# Nanobody mutants against a plasmid stabilization protein from Bacillota

The binder covered a stretch of β-sheet on the target, a plasmid stabilization protein from Bacillota, along with the helices and loops beside it. Leucine and isoleucine side chains lay in the middle of this surface, with arginines, acidic residues and the target's C-terminus around them. All structures here were modelled, so every effect on binding is a prediction, not a measurement.

Target sequence: MMFTLRFSRQAHKFLEKQPLDVRHRIRMALLELAKNPLANRQVKRLAGTDELLRLRIGDFRVVFSIEQEELLILIIAIGNRGDIYRRL

Starting nanobody (VHH): QLQLVETGGGLVKPGGSLRLSCVVSGFNVNFYLWAWVRQAPGKELEWVSSIRDDFDDIYYEDSVKGRFTISTDNAKNTLYLQMSSLKPEDTAVYYCARARLLGRTIAYWGQGTQVTVSS

Folding the sequences together gives this model.
Amino acid sequence: MMFTLRFSRQAHKFLEKQPLDVRHRIRMALLELAKNPLANRQVKRLAGTDELLRLRIGDFRVVFSIEQEELLILIIAIGNRGDIYRRL
Amino acid sequence: QLQLVETGGGLVKPGGSLRLSCVVSGFNVNFYLWAWVRQAPGKELEWVSSIRDDFDDIYYEDSVKGRFTISTDNAKNTLYLQMSSLKPEDTAVYYCARARLLGRTIAYWGQGTQVTVSS
């Protein structure tokens, strides 16, 4: 069963700034996440929260949460590994 | 570490207004689900309002719709509850909280601020 992706304002703006090939690469990884988020090997829980997960995409990180009952994945933030965690 | 400090409570007559503030330390107010909850004497906690600012999601409990407004100020990292047309049944301790994204459970909350609406 496939989850629906919902993007925060920050995540939308980040993607809009990326070159088309990078944007497509990230969107493809997010589509794969949406198919089975708990089995994805690039996912880890963020330290200090039980709710937040991160997906690794090369040098990019995606911070997200899962609303299981609604089959929703909330894409909270996207950024480079050096910068993403400062925003949280 | 997360710290939540509520201010702005007090005594007000019916029909009056108050603005509650919650200064958030340790986390960015724009990236989580934030809530105001309240507890009247002898009653259970009641969910008043919540906001996920970066998703443009705002919720109000039915009895406060049109009278209360939740908002954030990113520059001050502060959550607000503007209360107007206050009624005696709004009397409670109001808590600022970081809610869990799943369900209506509270991960962290402040010490609370008393709001009393009385003639």

Numbering ran sequentially along each chain and followed no antibody scheme. In the starting model, binder Phe31 and Phe55 flanked target Ile76, the CDR2 aspartates paired with target Arg6 and Arg9, and CDR3 reached target Glu51 and Glu67. Each mutant was made from the template, meaning the best design up to that point.

## 1. D54N+D56Y

With D54N+D56Y, computed binding stayed about level. In CDR2, Asn54 kept the aspartate's backbone hydrogen bond with target Arg9 and added bonds to target Ser8 and the backbones of Gln10 and Ile76. Binder Tyr56 lay against Arg9 and hydrogen-bonded to it, where Asp56 had formed a salt bridge. The new contacts may have offset the lost charge pairing. The starting design remained the template.

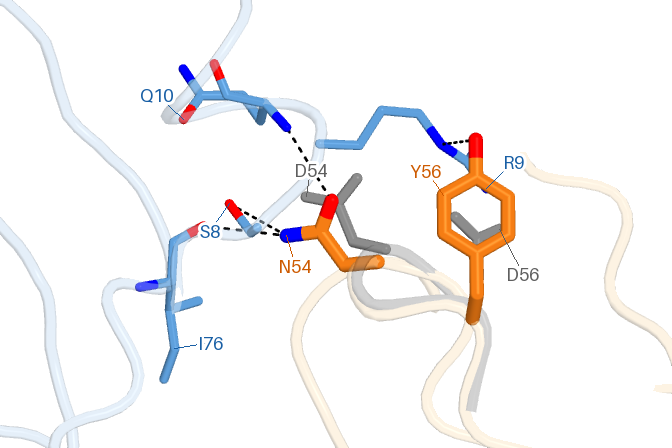
D54N+D56Y beside target Ser8, Arg9, Gln10 and Ile76, with old side chains in gray, new ones in orange and target residues in blue. Throughout, dashed lines are the polar contacts of just the one model drawn; the discussion ignores those that don't recur across predictions.

## 2. L101F+A107L

The L101F+A107L mutant was predicted to bind better and became the template. In CDR3, Phe101 retained the leucine's backbone hydrogen bond to target Glu51 and laid its ring on target Leu74 and Ile76. Binder Leu107 only grazed target Asp50, where the alanine had made no lasting contact, and binder Tyr32 settled against target Leu88. Covering the hydrophobic strand with an aromatic ring seemed the likelier benefit, although neither replacement was tested alone.

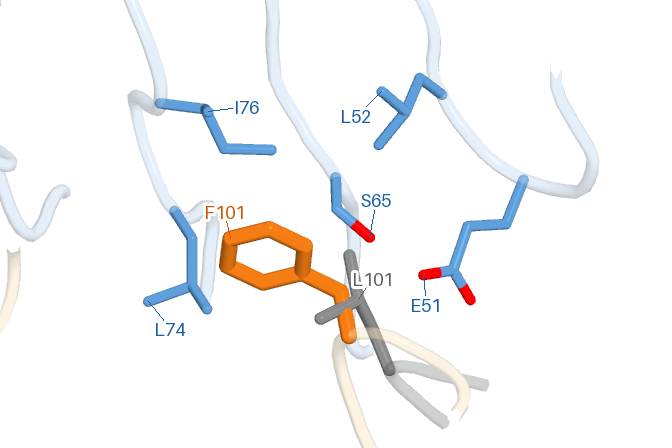
L101F among target Glu51, Leu52, Ser65, Leu74 and Ile76.

## 3. R52K+D53E

R52K+D53E made little difference to predicted binding and was not kept. In CDR2, Arg52 had sat near the like charge of target Arg6, whereas Lys52 had no regular partner. Binder Glu53 reproduced the aspartate's salt bridge and backbone hydrogen bond to target Arg9. Both replacements preserved charge, which may be why they were tolerated.

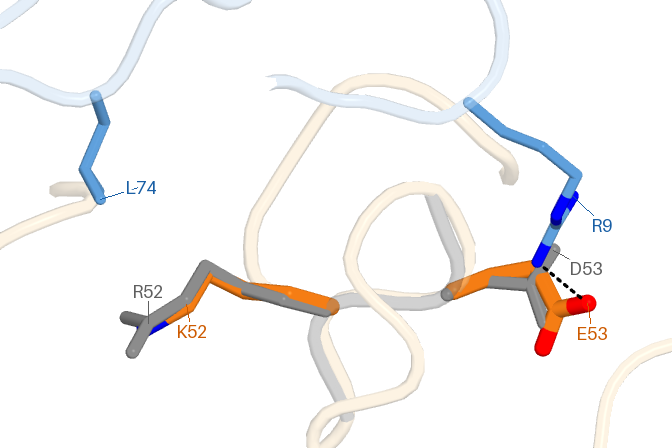
R52K+D53E with target Arg9 and Leu74.

## 4. L107D

L107D was predicted to impair binding, so the template kept its leucine. That CDR3 residue had only brushed target Asp50, but the aspartate brought a negative charge close to target Glu51. The binder shifted, and its Phe31 and Tyr32 left target Gln10 and Leu88 for Ile76 and Leu52, respectively. Repulsion from the acidic loop was a plausible cause.

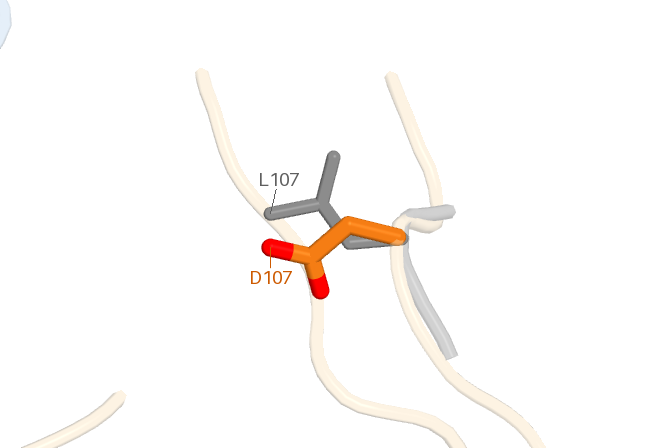
L107D with the old binder laid onto the new pose and no target residue near enough to be drawn.

## 5. L102G

By the model, L102G was about as likely to bind as the template, which stayed in place. Leu102 in CDR3 had rested on target Ile66, Glu67 and Leu74, while glycine made only glancing contact with Ser65 and Glu67. Binder Arg52 gained a salt bridge to Glu67. Either that bridge compensated, or the leucine had probably contributed little.

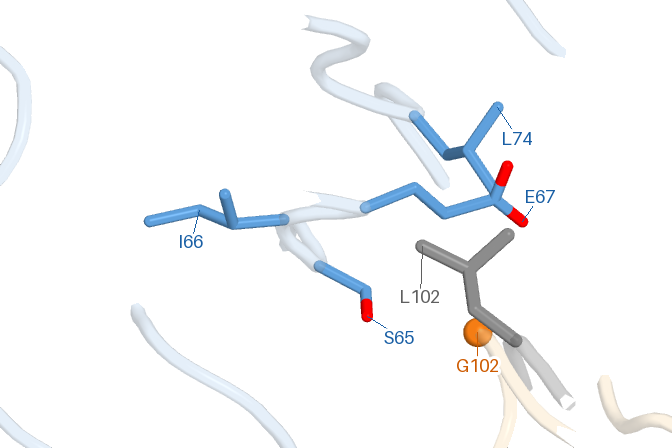
L102G facing target Ser65, Ile66, Glu67 and Leu74.

## 6. D53I+L102N

Computed binding hardly moved with D53I+L102N, and neither replacement was adopted. Binder Ile53 lost the salt bridge to target Arg9 but held the backbone hydrogen bond. Binder Asn102 exchanged some of the leucine's nonpolar contact for hydrogen bonds to target Ser65 and the Ile66 backbone, and binder Arg52 again paired with target Glu67. Both sites appeared tolerant, though opposing effects could have cancelled.

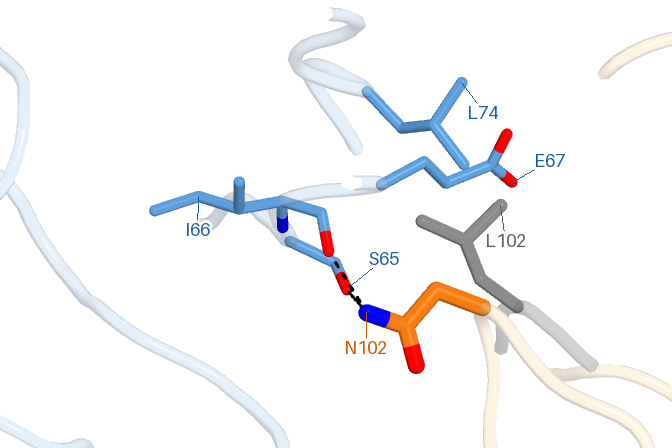
L102N next to target Ser65, Ile66, Glu67 and Leu74.

## 7. W34M+D56G

W34M+D56G gave a better predicted binder, and both replacements were carried forward. Neither tryptophan nor methionine at CDR1 position 34 engaged the target consistently, and Gly56 in CDR2 gave up the salt bridge to target Arg9. Elsewhere, binder Asn28 gained a backbone-to-backbone hydrogen bond with target Leu88. Contacts at the replaced sites did not explain the result, which might have come from a change in loop shape.

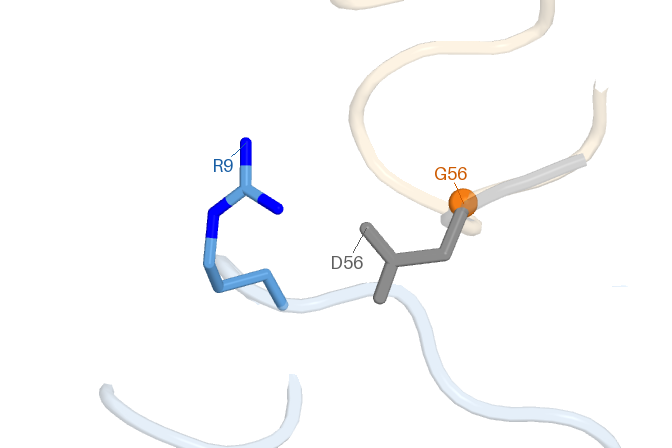
D56G beside target Arg9.

## 8. D53E+L102G

The D53E+L102G mutant was predicted to bind about as well as the template and was set aside. Binder Glu53 made a backbone hydrogen bond to target Arg9 in place of the aspartate's salt bridge. Binder Gly102 lost the leucine's contact with target Ile66 and scarcely reached Glu67, which paired with binder Arg52. Once more, the leucine seemed dispensable.

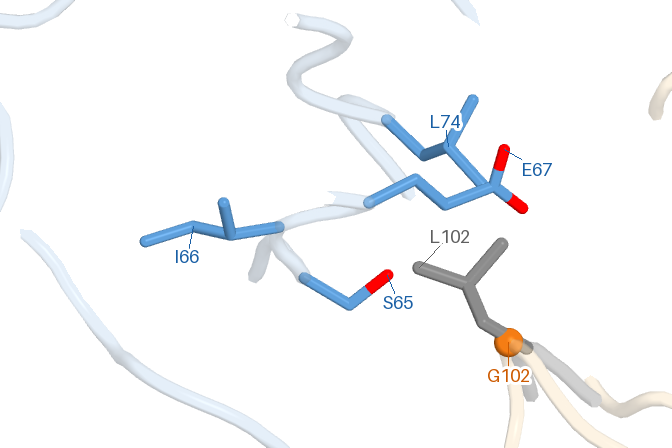
L102G with target Ser65, Ile66, Glu67 and Leu74.

## 9. R52Q

With R52Q, computed binding went down, and the arginine was retained. Glutamine at this CDR2 site removed a like charge from beside target Arg6 and made no steady contact itself, so the direct contacts did not account for the decline. Since lysine had been tolerated in mutant 3, a positive charge here may have been useful, perhaps through attraction to target Glu67.

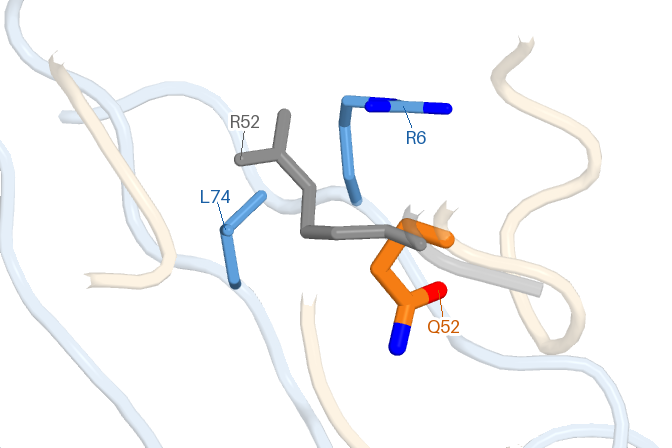
R52Q near target Arg6 and Leu74.

## 10. Y32F+F55G

Y32F+F55G was far less likely to bind, by the model, and was dropped. The mutant could not be placed reliably on the target. In the template, Tyr32 of CDR1 had leaned on target Leu88 and hydrogen-bonded to its backbone. Phe55 of CDR2 had spanned target Arg6, Phe7, Ser8, Leu74 and Ile76. Losing that broad ring contact, the tyrosine hydroxyl or both could have been responsible.

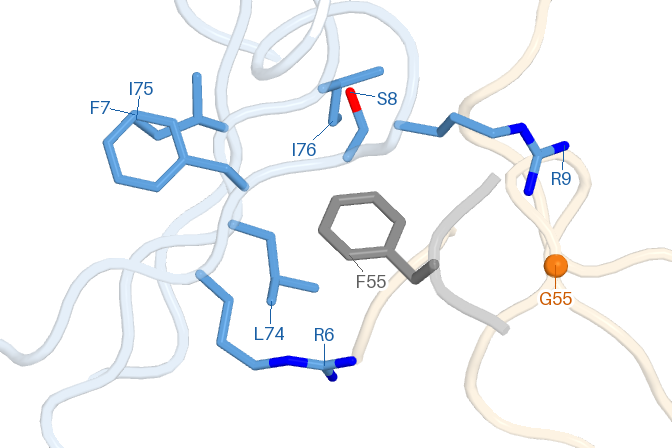
F55G, with the mutant laid onto the earlier design's pose, among target Arg6, Phe7, Ser8, Leu74 and Ile76.

## 11. F31S+Y32I

F31S+Y32I produced a much poorer predicted binder and was not retained. Binder Phe31 had nestled among target Gln10, Arg87 and Leu88, with Tyr32 also on Leu88. Neither serine nor isoleucine held a contact. The binder moved, and its Asn28 lost its hydrogen bonds to the target's C-terminal backbone. The CDR1 aromatic pair appeared to secure this end of the interface, though their separate shares were unresolved.

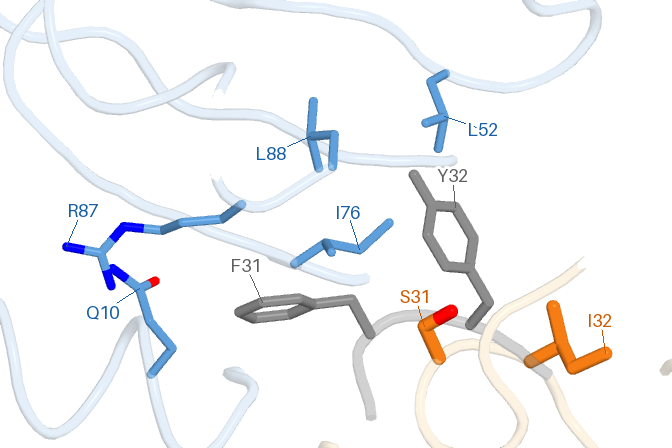
F31S+Y32I with target Gln10, Leu52, Ile76, Arg87 and Leu88.

## 12. L102W

L102W was predicted to improve binding and entered the template. The leucine had touched target Ile66 and Glu67. Tryptophan kept those contacts, extended to target Leu72 and Leu74, and hydrogen-bonded to Ser65 and the Ile66 backbone. Binder Phe101 also gained contact with target Glu51 and Leu52. Asparagine had made the same hydrogen bonds in mutant 6 without a net gain, which suggested that the indole's broad nonpolar surface supplied much of the benefit.

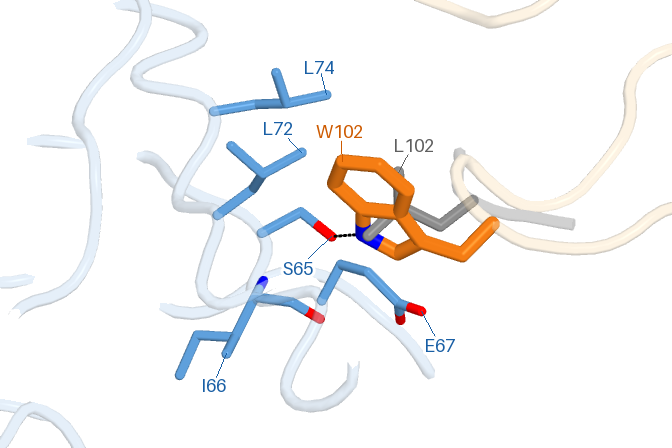
L102W against target Ser65, Ile66, Glu67, Leu72 and Leu74.

## 13. R98D+F101P

For R98D+F101P, computed binding fell sharply, and the template stood. No dependable model of the complex emerged. In CDR3, Arg98 had lacked a steady target partner, but Phe101 had covered target Glu51, Leu52, Ser65, Leu74 and Ile76 and made a backbone hydrogen bond to Glu51. Proline has neither an aromatic ring nor a backbone NH, so it could have undone both roles. The charge reversal at position 98 may also have contributed.

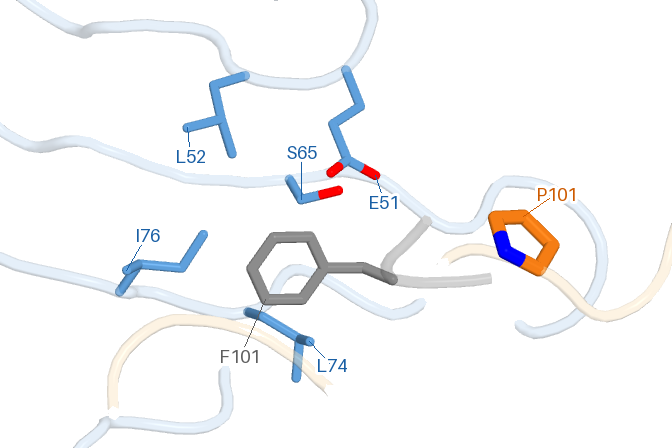
F101P, with the mutant laid onto the earlier design's pose, among target Glu51, Leu52, Ser65, Leu74 and Ile76.

## 14. Y32E+R98G

The Y32E+R98G mutant was predicted to bind far worse and was discarded. Its position on the target was too uncertain to assign contacts. Glutamate put a charge where the binder's tyrosine ring had met target Leu88, probably a poor match for a hydrophobic residue that also ends the chain. Glycine might have loosened CDR3 as well, even though Arg98 had made no persistent target contact.

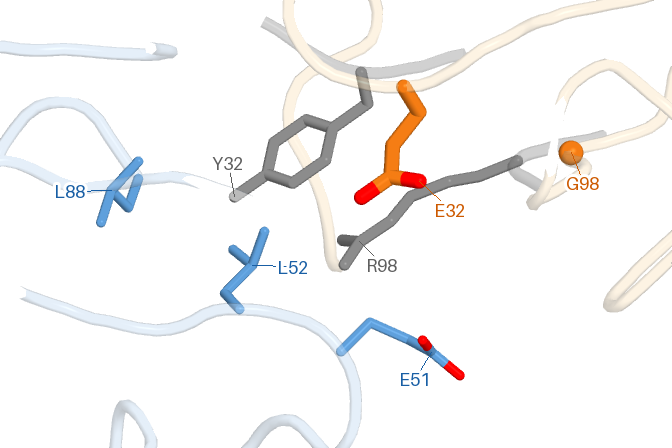
Y32E+R98G near target Glu51, Leu52 and Leu88.

## 15. Y32D

Y32D alone was predicted to impair binding severely, so the tyrosine stayed. Its ring contact and hydrogen bond with target Leu88 disappeared, and the aspartate sat near the like charge of target Glu51. The binder shifted, losing contacts from its Asn28, Phe31 and Asp54, and new salt bridges from its Arg52 and Arg98 evidently did not compensate. This mutant showed that position 32 mattered by itself, probably through both lost contact and added repulsion.

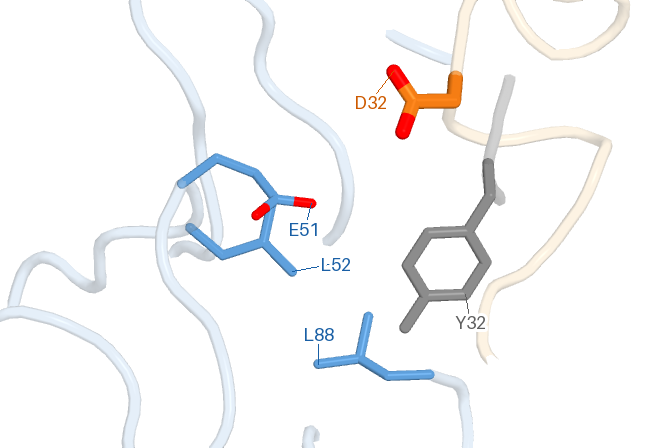
Y32D beside target Glu51, Leu52 and Leu88.

## 16. D54E

With D54E, computed binding went up, and this mutant became the template. Binder Asp54 had already lain against target Ser8 and Arg9, with a salt bridge to Arg9 and hydrogen bonds to the Arg9 and Gln10 backbones. Glutamate preserved all of this and added further hydrogen bonding to the Arg9 backbone. Its extra methylene may have positioned the carboxylate better at the start of the target helix, where exposed backbone NH groups tend to favor a negative charge.

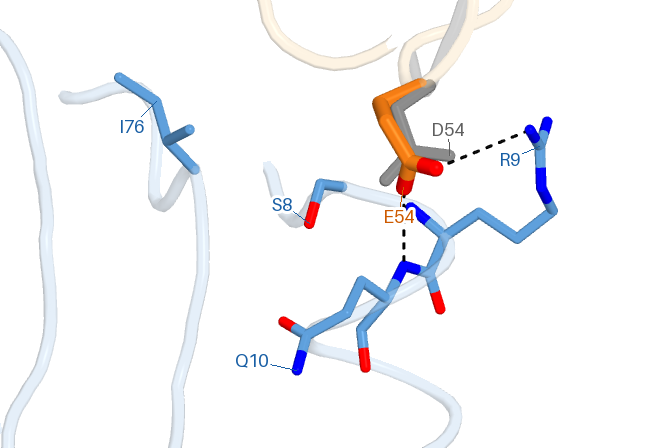
D54E with target Ser8, Arg9, Gln10 and Ile76.

## 17. R100N

R100N was less likely to bind, by the model, and was not carried forward. Arg100 in CDR3 had formed a salt bridge with target Asp50 and stretched along Glu51, whereas the shorter, neutral asparagine only skimmed Glu51. A long, positive side chain seemed to suit this acidic loop, and a new bridge between binder Arg104 and target Glu67 did not make up the difference.

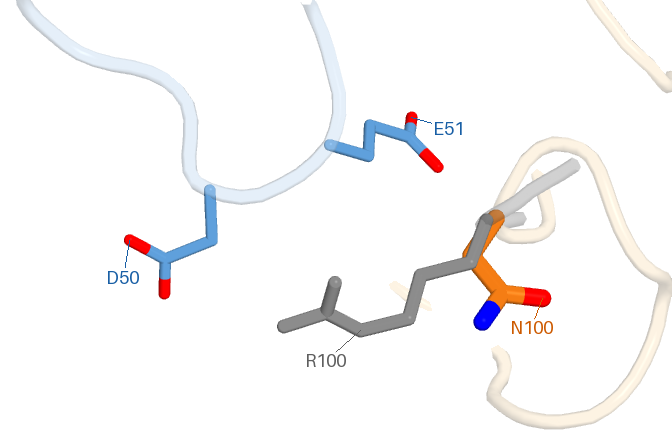
R100N facing target Asp50 and Glu51.

## 18. E54D+W102S

E54D+W102S was a poorer predicted binder, leaving the template unchanged. Returning to Asp54 removed the binder's added bond to the target Arg9 backbone. Binder Ser102 touched only target Glu67, without the tryptophan's hydrogen bonds or its reach to Ile66, Leu72 and Leu74. Binder Tyr32 also lost its hydrogen bond to target Leu88. Both replacements removed residues that had helped individually, so each probably contributed.

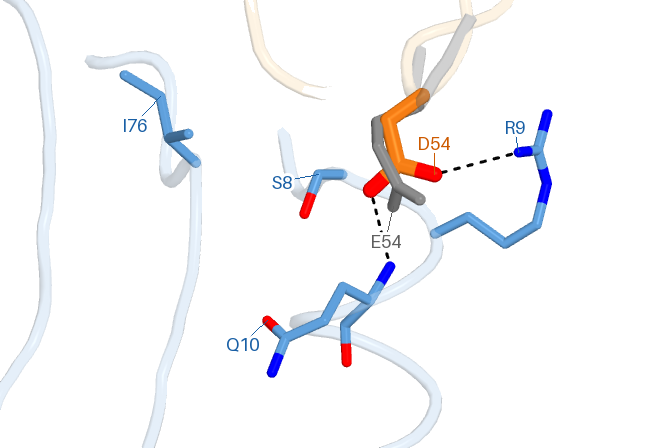
E54D beside target Ser8, Arg9, Gln10 and Ile76.

## The final design

The best design was mutant 16, which carried W34M+D54E+D56G+L101F+L102W+A107L. It was predicted to bind far better than the starting nanobody, and its interface was modelled with confidence.

Final sequence: QLQLVETGGGLVKPGGSLRLSCVVSGFNVNFYLMAWVRQAPGKELEWVSSIRDEFGDIYYEDSVKGRFTISTDNAKNTLYLQMSSLKPEDTAVYYCARARFWGRTILYWGQGTQVTVSS

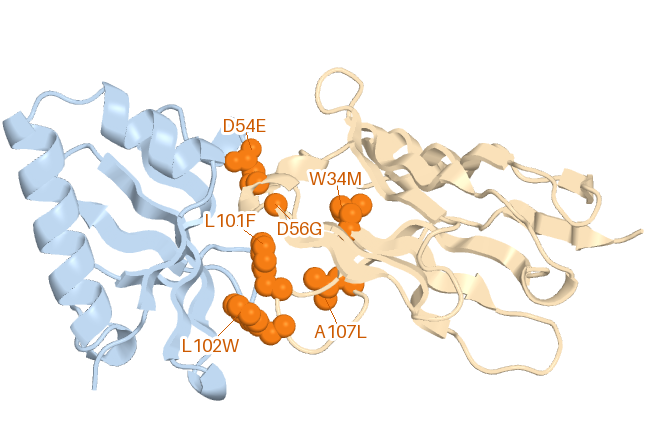
The whole final complex, with the target in pale blue, the binder in pale orange and side chains that differ from the start as orange spheres.

## What this target wants from a binder

The predictions favored aromatic side chains over the target's hydrophobic strands. Binder Phe55 and Phe101 shared target Leu74 and Ile76, while Trp102 extended the cover to Ile66 and Leu72 and added hydrogen bonds. At the target's C-terminus, the preferred arrangement was binder Phe31 and Tyr32 around Leu88, with Asn28 bonded to the backbone.

Around this core, the models preferred complementary charges: binder Glu54 at target Arg9 and the start of its helix, Arg100 at the target's Asp50 and Glu51, and probably a positive residue at binder position 52. Binder Asp53 and Asp57 paired with target Arg9 and Arg6, although position 53 accepted other residues and position 57 was never varied. Binder Met34, Gly56 and Leu107 arrived in double mutants, so their individual value remained unknown.

The predictions argued against acidic residues at binder positions 32 and 107, near target Glu51, and against neutral amides in place of Arg52 or Arg100. Above all, they favored keeping the aromatic contacts intact, since every large fall in computed binding involved replacing at least one of binder Phe31, Tyr32, Phe55 and Phe101.